User: How can a nanobody grip a site that combines greasy helical side chains with a sheet studded with acids and arginines? The target is a histidine kinase from Actinomycetes, possibly just one domain of it.

Target: MSWTFGRVVRERRAQAARSARRLADQAVSDERLRIARELHDVVAHSMSLIAVKAGVAVHVASARPDEALDALRVIETTSRSSLAEMRHLLGVLRTDTDLGPAPGLADLTALADRAAMAGVHVDLETDAPSLPEGVALSVYRIVQEAVTNVVKHAAPARCRVRVRADELRVRIDVTDDGPGVRVLPGGDGHGLVGMRERVMMYGGDFTAGPRSTGGFAVSADFPYEP

Starting nanobody: QVQLVESGGGLVQAGGSLRLSCAASGQTFSIHLMGWFRQAPGKEREFVAVVNWGSGRTYYAHSVKGRFTISRDNAKNTVYLQMNSLKPEDTAVYYCAVLEAGSSYYEFDYWGQGTQVTVSS

Predicted complex (target, then binder):
């Protein structure tokens, strides 16, 4: 279908140019905060469980040494699991740290590979020019959050990730073949809220929810300055 | 499936006003863009106005900017087009259209049957 909607979308470019520069700096800062929060959650959970089991072990050590040993085994297991999870987060972070280059579109392949290990086959399509670093980071984070939602709520599943950009706008579409209606227990809708906020800061548009043909979709599009 | 029902078309004198509405119904799905296109006899279908369902941002064709206003009611899955200062050149069949989340950009998935707007001089 030939129509002029693309022309109207381009009329928003001048407004977005000033916002895109500020948003790139904020995207890097927001990523640092997200990573710190995730690391803190792992540490806090692990330390809480370790403290409880250590208290049990000390309390029962003289009278019930087998129960003390069981508590120590839980401590050992928890410590090993937490270290493995931290190494996983830091492995992801080595491409996202302040000291290294921020992740970009090239890093989406590694993201797809990690999703496959979690039971989600990702079909990745990218058709974009070189993007500014802050914009590329924002794209990466949006895709990461969308794919993480597929892993959490649909695995095992197939997922299509499509990233398209021209010199004025970026479009991201993530669809899966899992349940169309998603309830995020414990209020962990933070991923969808975070994605929406990130897109809105660029003056863009965000939609997430079920598809008429089944599955769940995330669509984001926003302007940027090259 | 998703169905789109337009209403509000008709005959109006130049300079007059009309308000179109379109309701989307059917199974649960997520609207990304919803709005209006039009087709005059012998011409290609052309963009008029759309609104993004999440953000509320509106987009207008140059030929209607300042005269037409698109609005939405998310609770009713309904979009409205207030058409003011109508000109004979606005005479066309007006089609409601929806782009679903996850669909190919600029390729709207669902279309209404259209409602005729005729502006007499």
């Amino acid at each position: 279908m030939s129509w002029t909607f693309g022309r109207v979308v381009r009329e928003r470019r001048a407004q977005a140019a000033r916002s895109a520069r500020r948003l790139a700096d904020q995207a890097v800062s927001d990523e640092r905060l997200r990573i710190a929060r995730e690391l803190h959650d792992v540490v806090a959970h692990s330390m809480s469980l370790i403290a409880v089991k250590a208290g049990v072990a000390v309390h029962v050590a003289s009278a019930r040494p087998d129960e003390a040993l069981d508590a120590l085994r839980v401590i050992e297991t928890t410590s090993r699991s937490s270290l493995a999870e931290m190494r996983h987060l830091l492995g992801v972070l080595r491409t996202d740290t302040d000291l290294g280059p921020a992740p970009g579109l090239a890093d989406l392949t590694a993201l797809a590979d990690r999703a496959a290990m979690a039971g989600v086959h990702v079909d990745l399509e990218t058709d974009a020019p070189s993007l500014p670093e802050g914009v590329a980071l924002s794209v990466y984070r949006i895709v990461q959050e969308a794919v993480t939602n597929v892993v959490k709520h649909a695995a095992p599943a197939r997922c299509r990730v499509r990233v398209r950009a021209d010199e004025l706008r970026v479009r991201i579409d993530v669809t899966d073949d899992g349940p169309g209606v998603r309830v995020l227990p414990g209020g962990d809708g933070h991923g969808l809220v975070g994605m929406r906020e990130r897109v809105m800061m660029y003056g863009g548009d965000f939609t997430a929810g079920p598809r008429s043909t089944g599955g769940f979709a995330v669509s984001a599009d926003f302007p940027y300055e090259p | 499936q998703v169905q789109l029902v337009e209403s509000g078309g008709g005959l109006v004198q130049a300079g007059g006003s009309l308000r179109l509405s379109c309701a989307a119904s059917g199974q649960t799905f997520s609207i990304h863009l919803m709005g209006w296109f039009r087709q005059a006899p012998g011409k290609e279908r052309e963009f008029v106005a759309v609104v993004n369902w999440g953000s509320g941002r509106t987009y207008y064709a140059h030929s209607v900017k300042g005269r037409f206003t698109i609005s939405r009611d998310n609770a009713k899955n309904t979009v409205y087009l207030q058409m003011n200062s109508l000109k004979p050149e606005d005479t066309a069949v007006y089609y409601c259209a929806v782009l679903e989340a996850g669909s190919s950009y600029y390729e709207f998935d669902y279309w209404g049957q259209g409602t005729q707007v005729t502006v007499s001089s």

Reply: It has to cover nonpolar surface while finding partners for the polar groups it takes out of water. All structures and binding outcomes here are computational estimates, with nothing measured. Numbering runs sequentially along each chain, without an antibody scheme. Substitutions are always in the binder, and each round is compared with the baseline, the best design so far.

User: What happens with F29W and Y105R?

Reply: F29 in CDR1 rests against target S212, while Y105 in CDR3 lies against target R171 and hydrogen-bonds to D221. The pair ranks far lower than the start, with no reliable binding position predicted. Arginine may be repelled by R171, though the bulkier tryptophan could also matter.

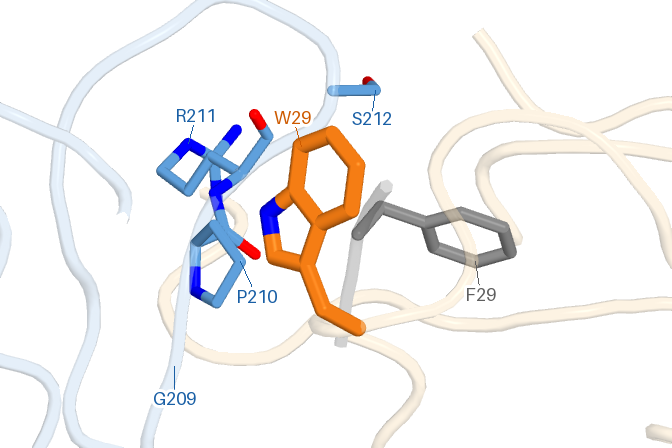
F29W overlaid on the earlier pose near target P210 and S212, with the old side chain gray, the new one orange and target residues blue. Only one of the repeated predictions is pictured each time, with dashes for its possible hydrogen bonds; the text counts only contacts that most of the models share.

User: And N52K, R57Q and E100W?

Reply: In CDR2, N52 touches target D205 and R57 forms a salt bridge with it. E100 in CDR3 hydrogen-bonds to target S212. This set is computed to be strongly unfavorable and yields no trustworthy complex. Losing polar anchors in both loops is a plausible cause.

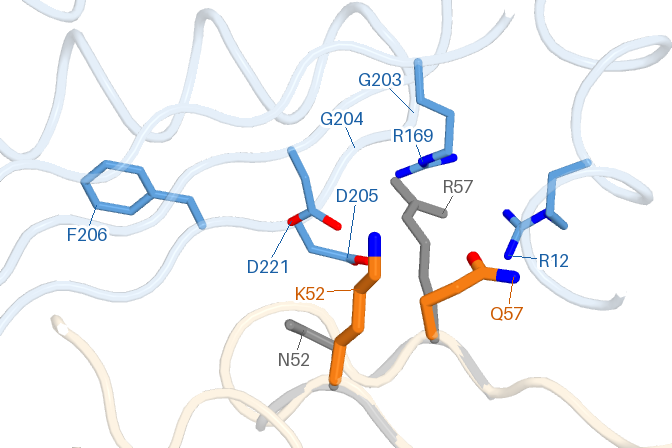
R57Q and N52K on the earlier pose, near target G203, G204 and D205.

User: What about N52D, S55A and G102L?

Reply: N52 and S55 both meet target D205, the serine through a hydrogen bond, and the backbone of CDR3's G102 bonds to target S219. The variant ranks far lower, and its placement is uncertain. Aspartate would put like charges together, alanine lacks the hydroxyl, and leucine may crowd the sheet.

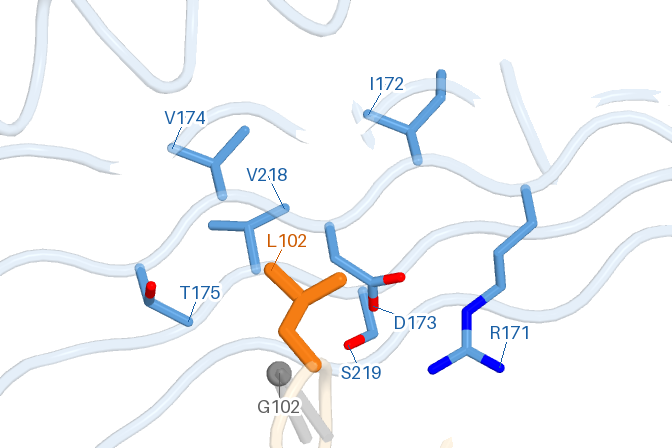
G102L on the earlier pose, near target R171, D173 and S219.

User: How do L33W and Y59P fare?

Reply: L33 in CDR1 sits against F5 on the target's helix, and Y59 in CDR2 hydrogen-bonds to target D205. Together the substitutions rank far higher, and both enter the baseline. W33 reaches target F5, V9 and D205, while P59 only grazes V8. Binder R57 loses its bond to the target's G204 backbone and comes near the like charge of R169. The broad indole, spanning helix and sheet, may outweigh these costs and the lost tyrosine bond, but neither substitution is tested alone.

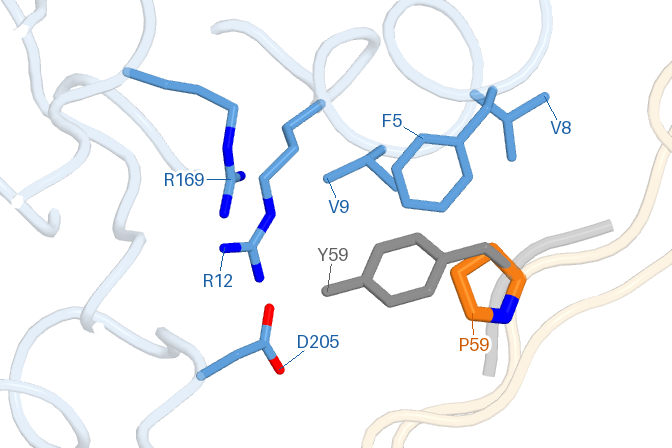
Y59P with target V8, R12 and D205.

User: From there, what do H32S, G102R and Y105W do?

Reply: H32 in CDR1 lies over target D205 and S219 and hydrogen-bonds to T207. G102 keeps its backbone bond, and Y105 now just brushes target R164 and R171. The combination is computed to be highly unfavorable, leaving no dependable pose. Serine may leave a gap over the sheet, while arginine brings bulk and positive charge toward the target's arginines.

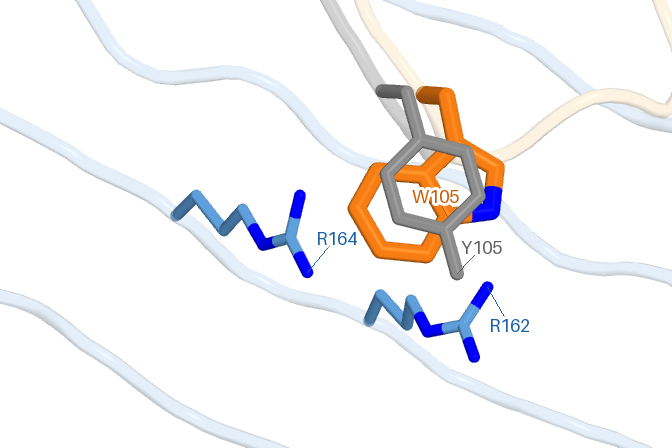
Y105W on the earlier pose, beside target R162 and R164.

User: Suppose the substitutions are S55Y and E100Q.

Reply: S55 hydrogen-bonds to target D205, and E100 to both the backbone and side chain of target S212. This design ranks far below the baseline and cannot be placed with confidence. Tyrosine probably cannot put its hydroxyl where serine does, and neutral glutamine is generally a weaker acceptor than glutamate.

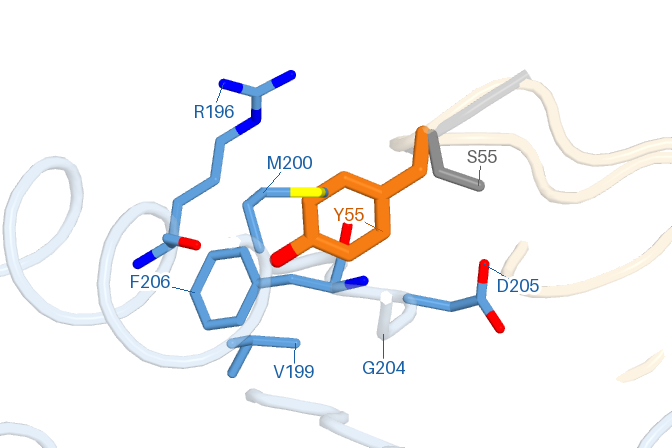
S55Y on the earlier pose, near target M200 and D205.

User: What of E100H, S103D and Y106I?

Reply: All lie in CDR3, where E100 holds target S212, the S103 backbone bonds to target R171, and Y106 skims that arginine. They rank far lower, with no clear docking arrangement. Aspartate might seem suited to the target's arginines, but its D173 is also nearby, and histidine may disrupt the S212 bonds.

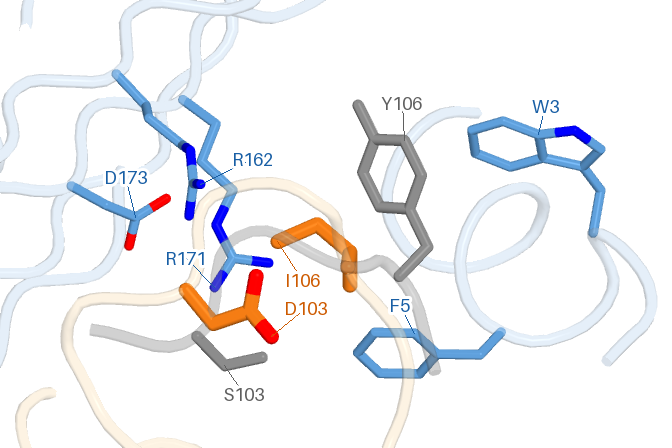
Y106I and S103D on the earlier pose, with target F5, R171 and D173.

User: And I31M with S103Y?

Reply: I31 in CDR1 lightly touches target T207, and S103 has its backbone bond to target R171. The computed effect is strongly unfavorable, and the new contacts are unresolved. A large ring at 103 might distort the loop, though methionine's share is unknown.

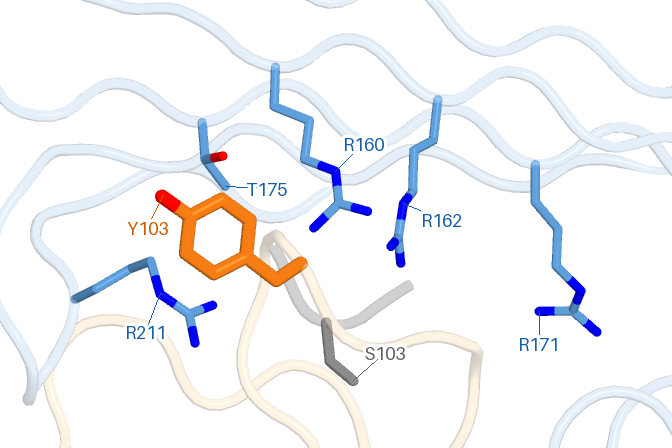
S103Y among target R162, R171 and R211.

User: How about W33N, A101G and S103L?

Reply: W33 spans target F5, V9 and D205, A101 in CDR3 sits loosely by target T207 and A217, and S103 meets target R171. The round ranks far lower and produces no credible complex. Asparagine gives up the indole's broad surface, and glycine may loosen CDR3.

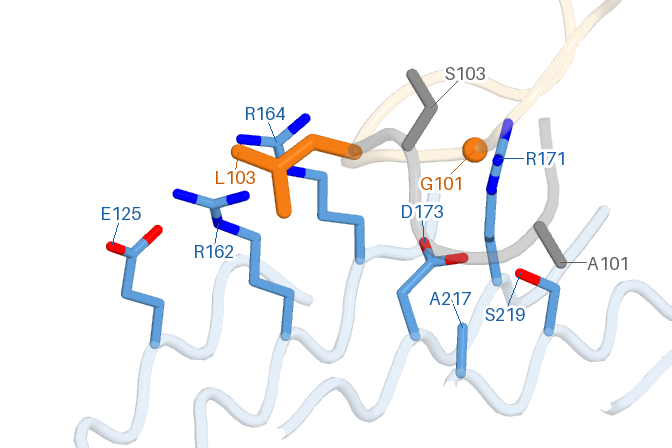
S103L and A101G on the earlier pose, near target R171, A217 and S219.

User: What comes of G102R and S104A?

Reply: G102 bonds through its backbone to target S219, and nearby S104 hydrogen-bonds to target R162. The pair is computed to be very unfavorable, with no settled orientation. As in the earlier rounds with leucine or arginine at 102, there may be too little room for a large side chain.

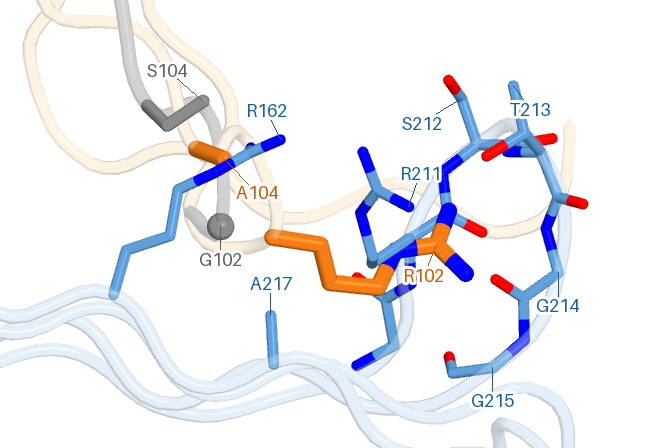
G102R and S104A on the earlier pose, with target R162, R211 and A217.

User: What do I31T and Y106F give?

Reply: I31 makes only glancing contact with target T207, as Y106 does with target R171. The design ranks far lower and has no reliable pose. Those faint contacts don't explain so large a drop.

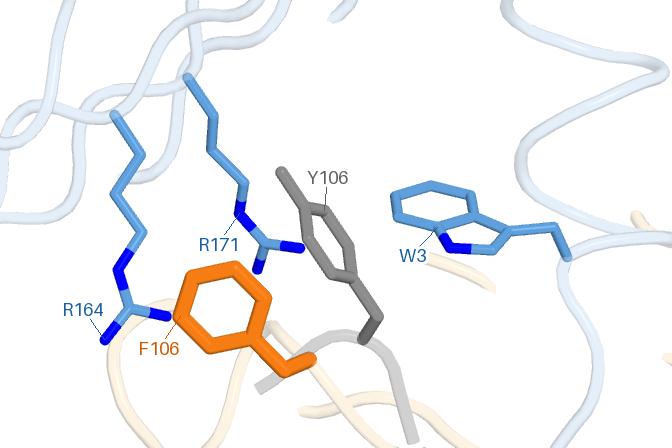
Y106F on the earlier pose, near target W3, R164 and R171.

User: And A101T, S104G and Y110W?

Reply: A101 hovers over the target's sheet, S104 bonds to target R162, and Y110, also in CDR3, bonds to target S212. This set is computed to be favorable and becomes the baseline. T101 hydrogen-bonds to target T207, fits against A217, V218 and S219, and bonds through its backbone to R211. G104 and W110 lose their predecessors' hydrogen bonds and touch only lightly, and E100 no longer leans on target R211. Threonine's hydroxyl and methyl plausibly suit this partly polar patch, although the gain belongs to the whole set.

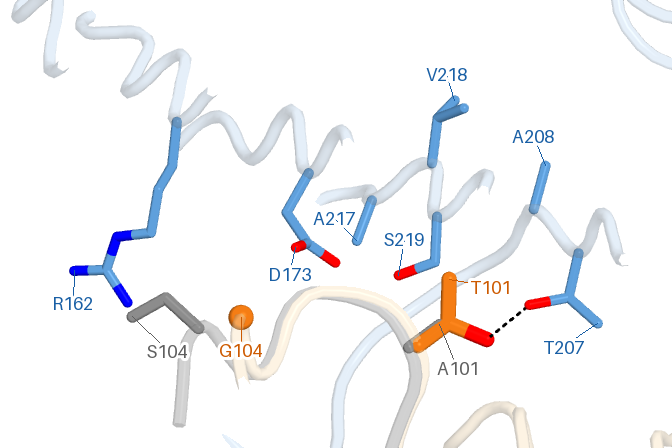
A101T and S104G with target R162, T207 and S219.

User: On that baseline, what about W33Y, S55N and G104Q?

Reply: W33 covers target F5 and D205, S55 touches target M200 and bonds to D205, and G104 skirts target R162, R164, R171 and D173. The variant ranks far lower, its binding geometry undetermined. A smaller ring may cover F5 poorly, and the longer side chains at 55 and 104 may not fit.

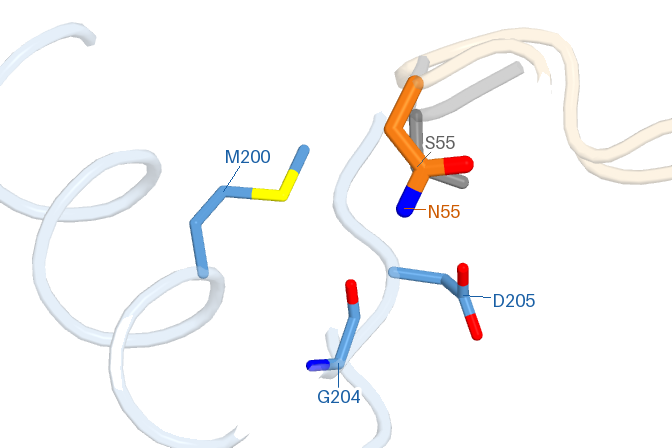
S55N on the earlier pose, beside target M200, G204 and D205.

User: What if W33Y comes with T28Q and S55F?

Reply: T28 in CDR1 rests on target P210, while W33 and S55 both contact target D205. This combination is computed to be strongly unfavorable, and the binder shifts. Q28 still meets P210. Y33 hydrogen-bonds to target D205 and D221 but leaves F5, and F55 lies against target R196 and M200 without the D205 bond. The binder's R57 backbone gains a bond to D205 and its Y106 reaches D221, but S30 and T101 each lose a bond, to target P210 and R211 respectively. The new contacts apparently cannot make up for those given away.

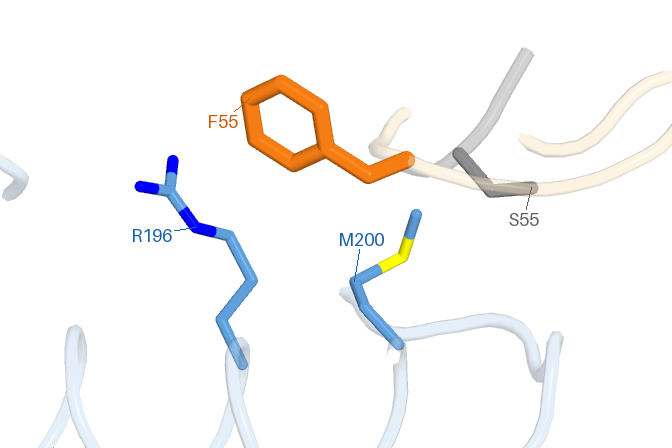
S55F near target R196 and M200, with the old binder overlaid on the new pose.

User: How do P59S and G104K compare?

Reply: P59 grazes V8 and R12 on the target's helix, and G104 lies beside the target's arginine cluster. They rank far below the baseline, with no convincing placement. Lysine could be repelled by the cluster, and serine removes proline's backbone constraint.

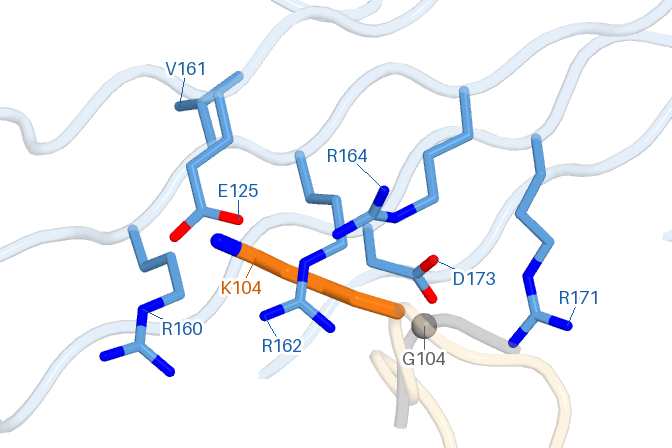
G104K on the earlier pose, among target R162, R164 and R171.

User: What about G54F and S103L?

Reply: G54 in CDR2 just reaches target M200, F206 and T207, and S103 now has only light contacts, including target R171 and R211. The result is computed to be highly unfavorable, and no firm pose emerges. Both add nonpolar bulk where the loops may need to stay compact.

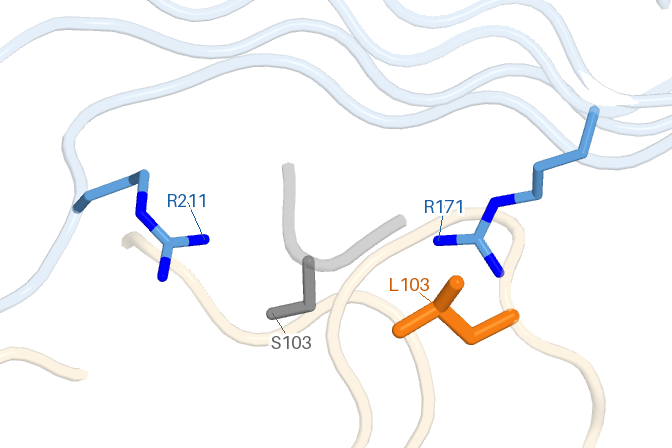
S103L on the earlier pose, with target R171 and R211.

User: And G54A with G104K?

Reply: Both glycines make slight contact, G54 around target F206 and G104 at the arginines. This pair ranks far lower, without a dependable complex. Charge repulsion would fit both rounds containing K104, though even a methyl at 54 could strain a turn that relies on glycine.

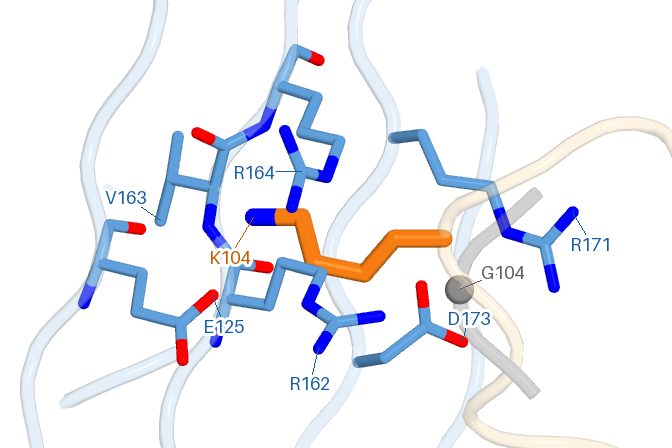
G104K on the earlier pose, near target R162, R164 and D173.

User: Which design stands highest overall?

Reply: The one carrying L33W, Y59P, A101T, S104G and Y110W. It ranks far higher than the start, and its interface is predicted with confidence.

Final nanobody: QVQLVESGGGLVQAGGSLRLSCAASGQTFSIHWMGWFRQAPGKEREFVAVVNWGSGRTPYAHSVKGRFTISRDNAKNTVYLQMNSLKPEDTAVYYCAVLETGSGYYEFDWWGQGTQVTVSS

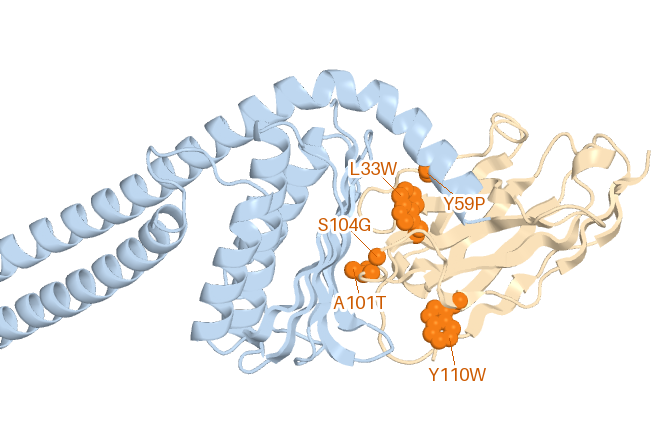
The whole final complex, with the target pale blue, the binder pale orange and side chains that differ from the start as orange spheres.

User: So what does this target want from a binder?

Reply: The predictions favor aromatic cover for the helix and well-placed polar groups over the sheet. Binder W33, F37, F47, V50, Y106 and F108 gather around target F5, with the tryptophan also reaching D205. That aspartate is met by a compact amide at binder position 52, a small hydroxyl at 55 and a positive charge at 57. Binder H32 hydrogen-bonds to target T207 and D221, while T101 and the G102 backbone engage T207 and S219. Farther along, binder S30 bonds to the target's P210 backbone, and acidic E100 to target S212.

The favored designs keep glycine at binder positions 54 and 102 and small residues at 103 and 104. Since every round combines substitutions, these preferences for single positions are inferences. With that limit, the predictions argue against adding positive charge beside the target's arginines, putting bulk at those small loop positions, shrinking W33, or replacing the binder's N52, S55, R57 and E100.